Mutational analysis of a minibinder against a gammaproteobacterial mobile element protein

The starting design was a 65-residue, three-helix minibinder modelled against a mobile element protein from Gammaproteobacteria. Its first two helices lay against a largely hydrophobic helical surface, with several acidic side chains meeting basic target residues. All structures and changes in binding described here were computed, not measured.

Target sequence: MAHIRIRPNGRIQFDIHIFGVRFREGTKMVATPKNLNKAKAMLKRINAEIALGTFEYRDYFPKSNKVKRFEELQRAKHPDRLYPYFDDFATQWYQRQLSKWKNSYKGTVRNNLERYLFPEFGNTLVNEITLSQVEFFRQSLMEDMKPDGTKRLSNRRINNILWPLVAIVSLASDEFKFEYPLRQYKALKEEKANSKPLTVQEVKRFLDAVDINWRDYFILRFWTGMRSCEIHALKWQISTLNIA

Starting sequence: SPMLRRAAQQLKQLFKQLNGEERRYYAEQLMEIVEDALSEGWSVPDFVQEAEQLIERMQAVIASR

The predicted pose of the binder on its target:
């Protein structure tokens, strides 16, 4: 059931009670007789749609920050159609994967999600992501150029940005029982390594030029033969022993 | 390699702008990239690409102040 209220500033507000929740949507309409008549006509349509079960918040308040919450509650009333937003499911996926990855890879995947995938797909339901949307986004990354006219992102980098999207949507299709939309997706062809592997001497010169005490970090990791998380624990033990 | 020199110079300037806790964190991240590059046989361009991602993350932290 929805109602009109007048705010202290004289503007019209819609109060919408649905799903056991109260949505308060302010408007820019000053409560003149003309605007009140307009708001009452809109209220009548809203209440009719609530009664029919066809009310969509987005249809009336498309720019409201309350659209996502309304649609989350609406989906919760239809559990056979419970599809999460990409950003919510991807965050859960990321947490599940942390034990499998090296520490540097965790940071890279998080950066790819936050800088590239969430801005594009974060507010899209996982079942509504399409192959065309993904291919269009990939093309936009391929067309991103530095000021000197060279590509900002290599094909390898683009593939590394996009593989979490492919993996997350695949997992979502299995968990939420929708048809996997990215079956025909093909990663970009990566250039073969056309130069020699980085040498230890090149690394040494690089680290010296960065001007950090890289030898302490490298010797500790090499000497222990431990993974990143094990090295962090050892560093704690060394610090607490107060050894010079 | 000019690619390695440019990346090193950018990292040097960014490390100067970090506090001690941030510097330790990003130095550890860089050393993980180096370890991966050596163990997996990365080329110079592939290594520089990963270093540039770390540069992006450091730039974002500095900009958020």
């Amino acid at each position: 059931m929805a109602h009109i209220r007048i705010r202290p500033n004289g503007r019209i507000q819609f109060d919408i009670h649905i799903f056991g929740v109260r949505f308060r949507e302010g408007t820019k309409m000053v409560a003149t007789p003309k605007n009140l008549n307009k708001a009452k006509a809109m209220l009548k349509r809203i209440n009719a749609e609530i009664a029919l079960g066809t009310f969509e918040y987005r249809d009336y308040f498309p720019k409201s920050n309350k659209v996502k919450r309304f649609e989350e509650l609406q989906r919760a009333k239809h559990p056979d159609r419970l599809y999460p937003y990409f950003d919510d499911f991807a965050t859960q996926w990321y947490q599940r994967q942390l034990s499998k990855w090296k520490n540097s890879y965790k940071g890279t995947v998080r950066n790819n999600l936050e800088r590239y995938l969430f801005p594009e797909f974060g507010n899209t339901l996982v079942n509504e992501i399409t192959l065309s949307q993904v291919e269009f986004f990939r093309q936009s990354l391929m067309e991103d150029m530095k000021p000197d006219g060279t590509k900002r992102l290599s094909n390898r980098r683009i593939n590394n940005i996009l593989w979490p999207l492919v993996a997350i949507v695949s997992l979502a299709s299995d968990e939420f029982k929708f048809e996997y939309p990215l079956r025909q997706y093909k990663a970009l062809k990566e250039e073969k390594a056309n130069s020699k592997p980085l040498t230890v001497q090149e690394v040494k010169r690089f680290l010296d030029a960065v001007d950090i005490n890289w030898r302490d970090y490298f010797i500790l990791r090499f000497w222990t033969g431990m993974r990143s998380c094990e090295i962090h624990a050892l560093k704690w033990q060394i610090s607490t022993l107060n050894i010079a | 390699s000019p690619m390695l020199r440019r990346a090193a110079q950018q990292l040097k300037q960014l490390f100067k702008q970090l506090n001690g806790e941030e510097r330790r964190y990003y130095a550890e991240q860089l050393m993980e990239i180096v370890e991966d590059a050596l163990s997996e046989g990365w080329s110079v361009p592939d290594f520089v690409q990963e270093a540039e991602q770390l540069i992006e993350r450091m730039q974002a932290v500095i900009a958020s102040r």

Binder residues Leu4, Ala8, Leu11, Leu30 and Phe47 surrounded the target's Phe206, while Glu32 and Glu35 paired with its Arg221. Below, residues numbered above 65 belong to the target, and the rest to the binder unless stated otherwise. Each candidate was compared with the best design so far, the baseline.

The first candidate, carrying Arg24Glu and Gln49Tyr, was predicted to bind better. In helix 3, Gln49 had only grazed the target, whereas the larger tyrosine rested against Tyr116, Arg152 and Leu153 and hydrogen-bonded to Asp144. Position 24 in helix 2 remained marginal, and the binder shifted, bringing Asp36 to Asn111 and Arg115. The tyrosine seemed the likelier contributor, although neither mutation was tested alone. Both were carried forward.

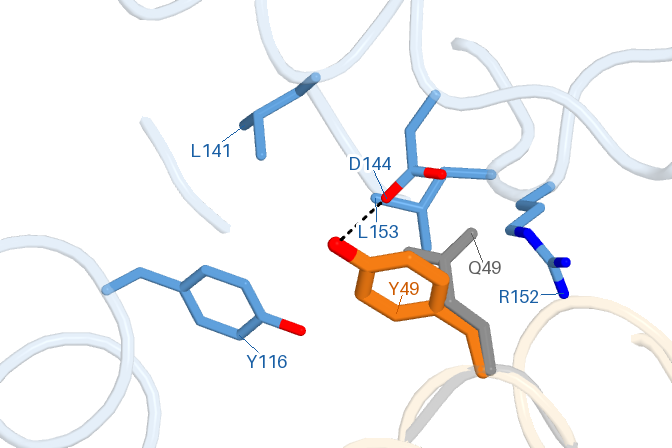
Gln49Tyr with target Tyr116, Asp144, Arg152 and Leu153, showing the old side chain in gray, the new in orange and target residues in blue. Here and below, any dashes link polar atoms that lie close in one sampled model; the discussion ignores those that don't recur across predictions.

Asp46Tyr reduced predicted binding. This helix 3 aspartate had hydrogen-bonded to the backbone and side chain of Ser154, in a target loop, and lain against Arg157. Tyrosine met Arg156 instead, and the binder moved, separating Asp36 from Thr108 and Asn111.

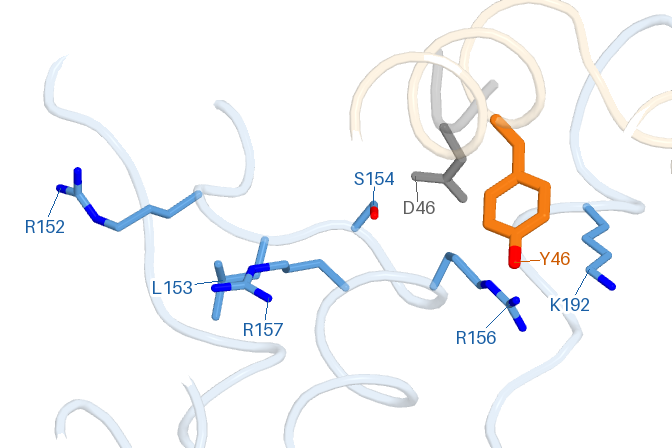
Asp46Tyr with target Ser154, Arg156 and Arg157.

With Lys12Thr, predicted binding improved, and the mutation was kept. The helix 1 lysine had leaned on Val210 and Asp211. Threonine added hydrogen bonds to the backbone of Ala209 and Asp211, suggesting that a short hydroxyl side chain suited the place where this target helix ended.

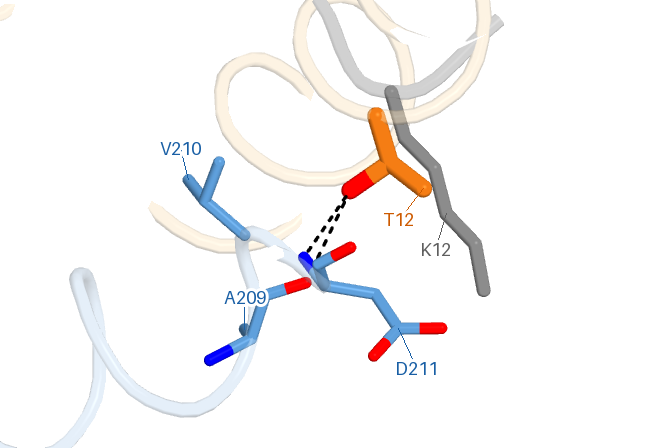
Lys12Thr with target Ala209, Val210 and Asp211.

Asp46Tyr, repeated on the new baseline, was predicted to bind far worse, and the binder could not be placed reliably. A bulky ring was probably a poor replacement for the compact carboxylate at Ser154.

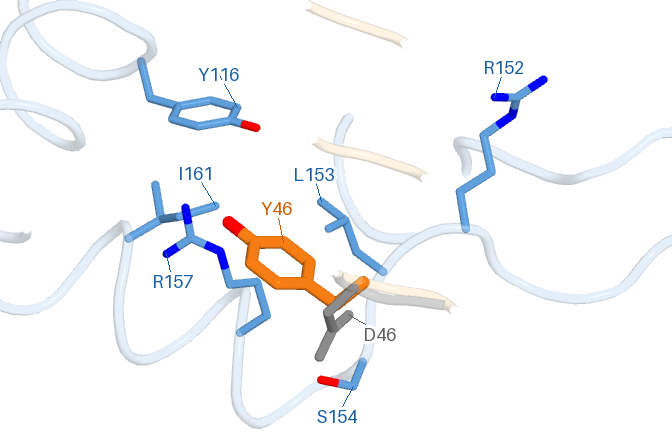
Asp46Tyr with target Tyr116, Ser154 and Arg157.

Glu32Asn greatly reduced predicted binding. The shorter, neutral side chain in helix 2 exchanged a salt bridge with Arg221 for a hydrogen bond to Lys235. New contacts from Met31 and Leu38 to Phe222 apparently could not offset the loss of charge and reach.

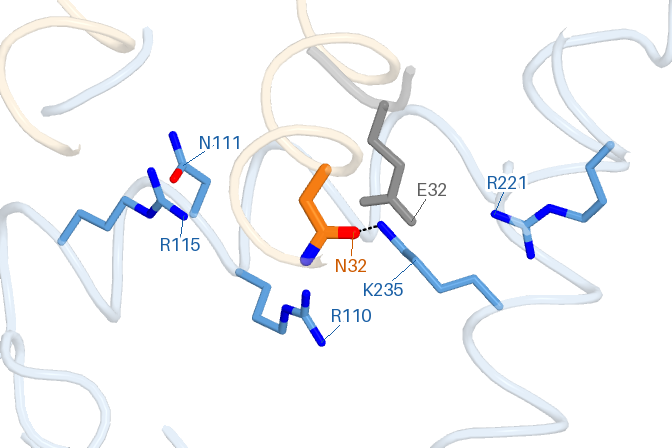
Glu32Asn with target Arg110, Arg221 and Lys235.

A candidate combining Thr12Val, Glu28Tyr, Leu30Trp and Asp46Ser was predicted to bind much worse. It removed the Thr12 hydroxyl, the Glu28 charge facing Arg221 and the Asp46 carboxylate, and enlarged a residue seated against Phe206 and Trp214. No dependable pose emerged, and the effects could not be separated.

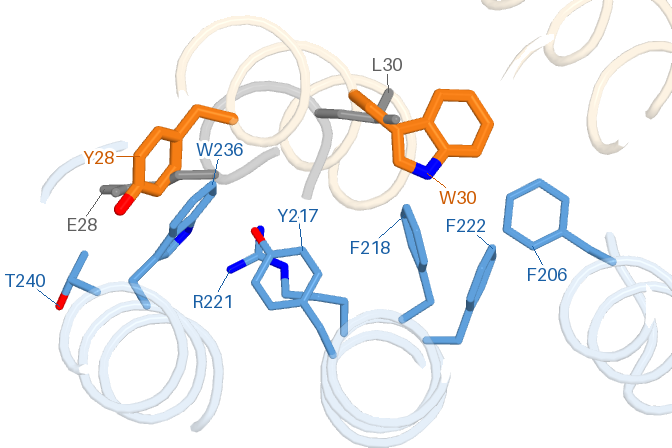
Leu30Trp and Glu28Tyr with target Phe206, Tyr217 and Arg221.

Val61Phe left predicted binding essentially unchanged and was not retained. The valine, late in helix 3, had no persistent partner. Phenylalanine reached the target's Val30, but this loop contact seemed to add little.

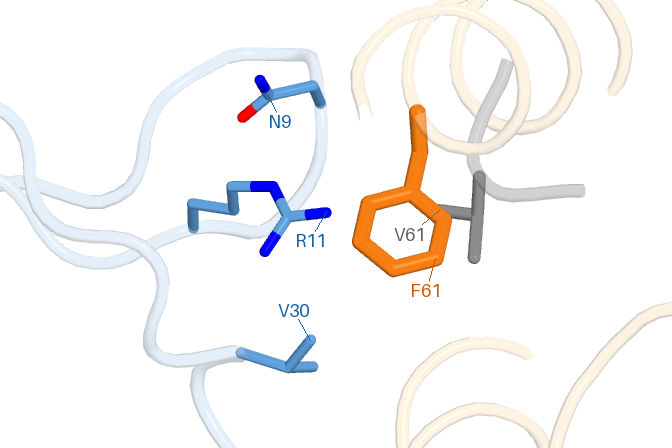
Val61Phe with target Asn9, Arg11 and Val30.

Together, Leu11Lys and Glu24Lys sharply reduced predicted binding. Leu11 had nestled against Phe206 and Val210, which lysine scarcely reached, and position 24 lost its contact with Leu220 as the binder moved. Placing a charge in the hydrophobic patch was a plausible cause, though not an isolated one.

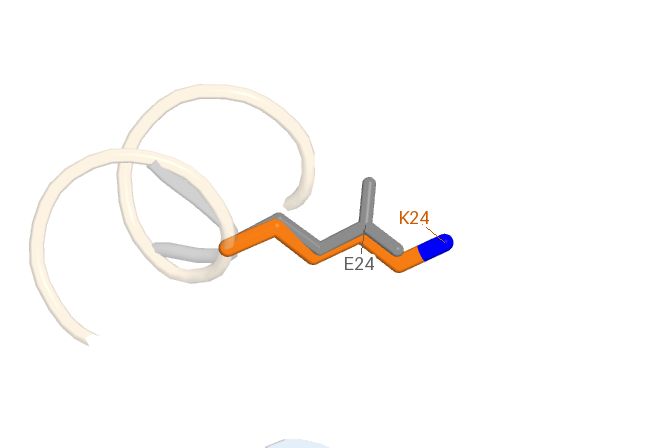
Close-up of Glu24Lys on the binder.

Predicted binding was also greatly reduced by Glu24Arg with Glu32Asp. Arg24 gave up Leu220 and only brushed Tyr217, while Asp32 lay against Ser104 in an altered pose, without the Arg221 salt bridge. Since aspartate preserved the charge, length may also have mattered at position 32.

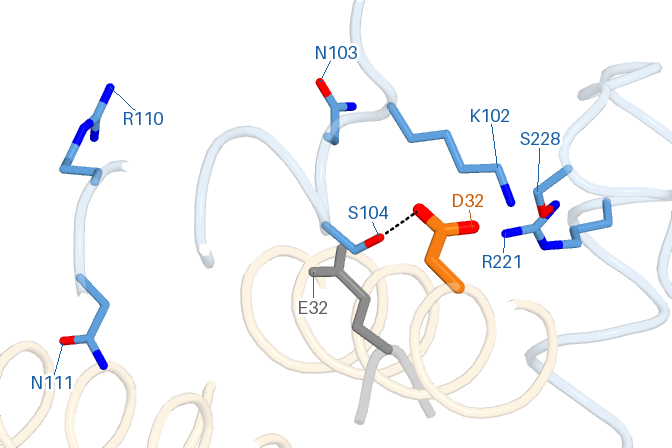
Glu32Asp with target Ser104, Arg110 and Arg221.

The candidate bearing Phe15Tyr, Glu35Asp, Phe47Met and Glu50Gln was predicted to bind far worse. In the baseline, Phe15 had covered Val210 and Ile212, Phe47 had covered Leu198 and Phe206, and Glu50 had linked Tyr116 and Arg157, while Glu35 lacked a stable partner. The mutant's placement was too uncertain to show which change mattered.

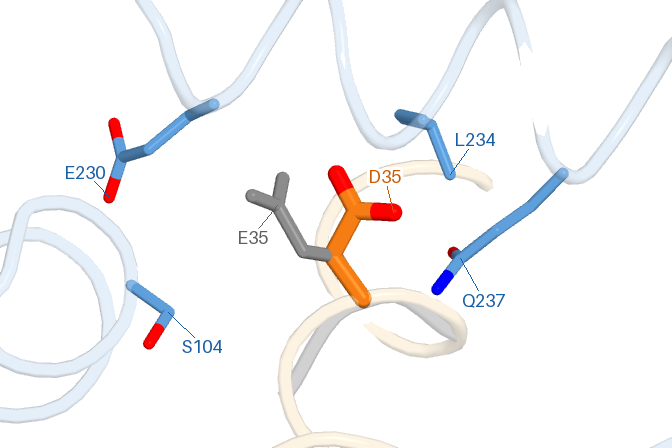
Glu35Asp with target Ser104, Glu230, Leu234 and Gln237.

Met3Ile, Glu32Lys, Ser39Glu and Asp46Ser together strongly reduced predicted binding. The binder shifted, and none of the new side chains held a lasting contact. Met3 and Ser39 had been peripheral, so reversing the charge beside Arg221 and losing the Ser154 hydrogen bonds were the likelier explanations.

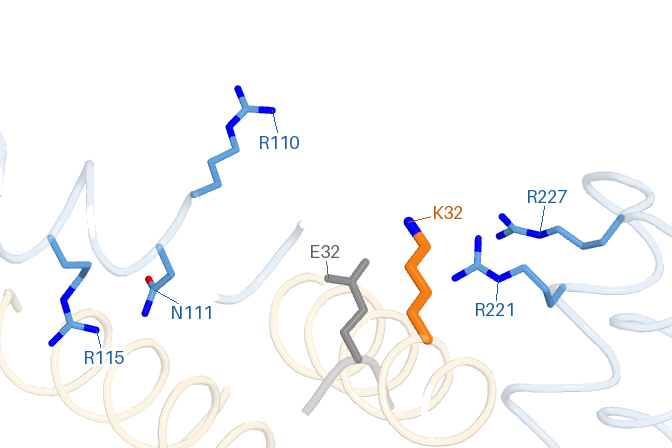
Glu32Lys with target Arg110, Arg115, Arg221 and Arg227.

The combination of Met3Asp, Ala37Gly, Ala51Leu and Ala60Asn was predicted to bind better and became the baseline. Asp3 formed a salt bridge with Lys146, which methionine had only skimmed, and Leu51 extended from helix 3 to Phe206, where alanine had made no contact. Gly37 stayed at the fringe of Leu198, and Asn60 had no partner. The added charge pair and hydrophobic packing could each have contributed.

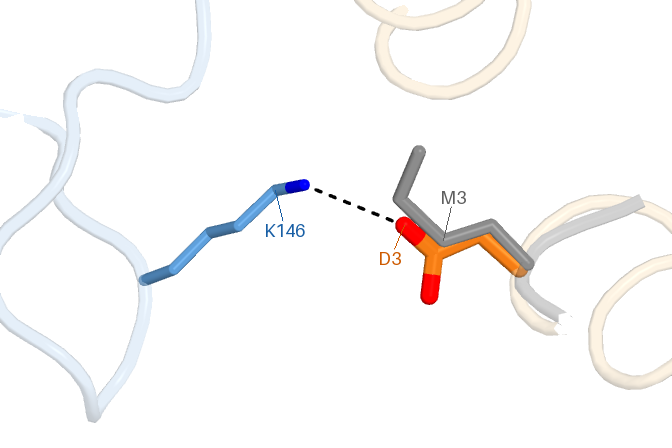
Met3Asp with target Lys146.

Glu28Arg with Arg57Glu greatly reduced predicted binding. Glu28 in helix 2 had paired with Arg221 and hydrogen-bonded to Tyr217 and Ser228, and arginine kept none of these interactions. Glu57 removed a positive charge near Arg115 and touched Gly107 and Asn111, but the binder moved and the Asp3 salt bridge broke. Losing the Glu28 network probably outweighed any relief of repulsion.

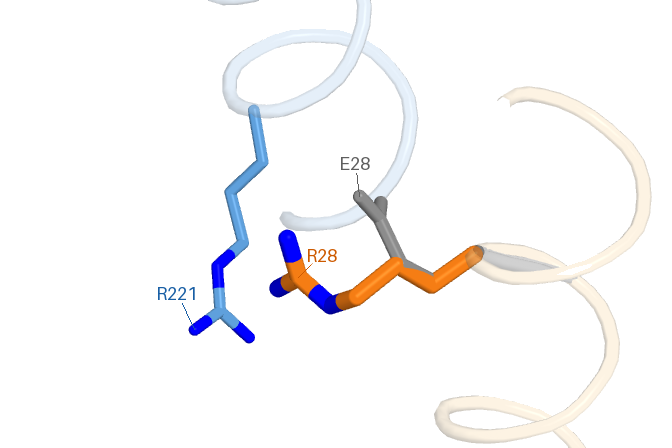
Glu28Arg with target Arg221.

With Tyr25Ile, Tyr26Thr, Trp42Tyr and Asp46Ala, the binder was predicted to bind much worse. Tyr25 had rested on the target's Ile6, Gly10, Val30 and Ala31, and Tyr26 had hydrogen-bonded to the target's Asn9 backbone. Trp42 and Asp46 had both contacted Arg157. All four replacements were smaller and may have lost these contacts, but no trustworthy pose was available to confirm this.

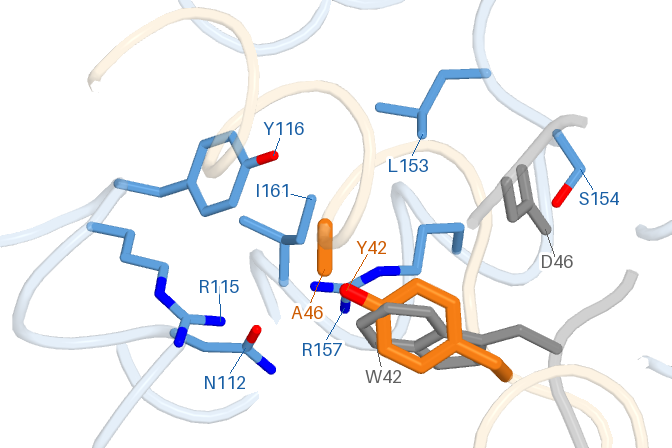
Trp42Tyr and Asp46Ala with target Tyr116, Ser154 and Arg157.

Leu11Met, Thr12Val, Glu21Tyr and Trp42Gln jointly left predicted binding far lower. In the shifted pose, Met11 made only glancing contact with Phe206 and Val210, Val12 lacked the hydrogen bond to Asp211, and Tyr21 lost one to the target's Asn35. In the binder's loop, Gln42 kept the backbone hydrogen bond with Leu198 but not the packing against Arg157. Several losses may have accumulated.

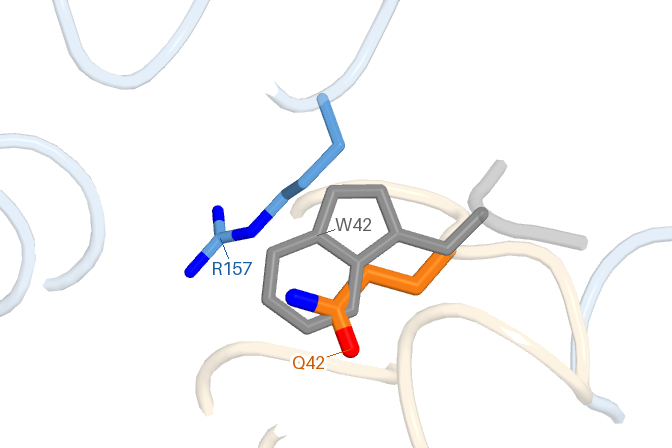
Trp42Gln with target Arg157.

The best design overall carried Met3Asp, Lys12Thr, Arg24Glu, Ala37Gly, Gln49Tyr, Ala51Leu and Ala60Asn. It was predicted to bind far better than the starting design, with a confidently modelled interface.

Final sequence: SPDLRRAAQQLTQLFKQLNGEEREYYAEQLMEIVEDGLSEGWSVPDFVYELEQLIERMQNVIASR

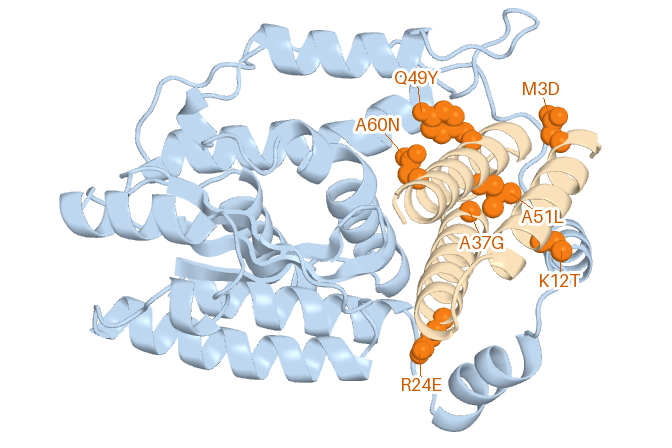
The final complex, with the target in pale blue, the binder in pale orange and mutated side chains as orange spheres.

The predictions favored hydrophobic side chains at binder positions 4, 8, 11, 15, 30, 47 and 51, covering Phe206 and Val210. Around this patch they favored acids facing the target's basic residues: Asp3 at Lys146, Glu28 at Arg221, Asp36 at Arg115, and Asp46 and Glu50 beside Arg157. Glutamate was also preferred at position 32, where it finally paired with Arg110. Thr12 supplied a hydroxyl for the target backbone, while Tyr25, Trp42 and Tyr49 provided aromatic packing.

Single mutations supported Thr12, Glu32 and Asp46 most directly, and the other preferences rested on combined mutations or modelled contacts. The predictions argued against a bulky ring at 46 or a shorter, neutral residue at 32 and, less certainly, against positive charge at 11, 28 or 32.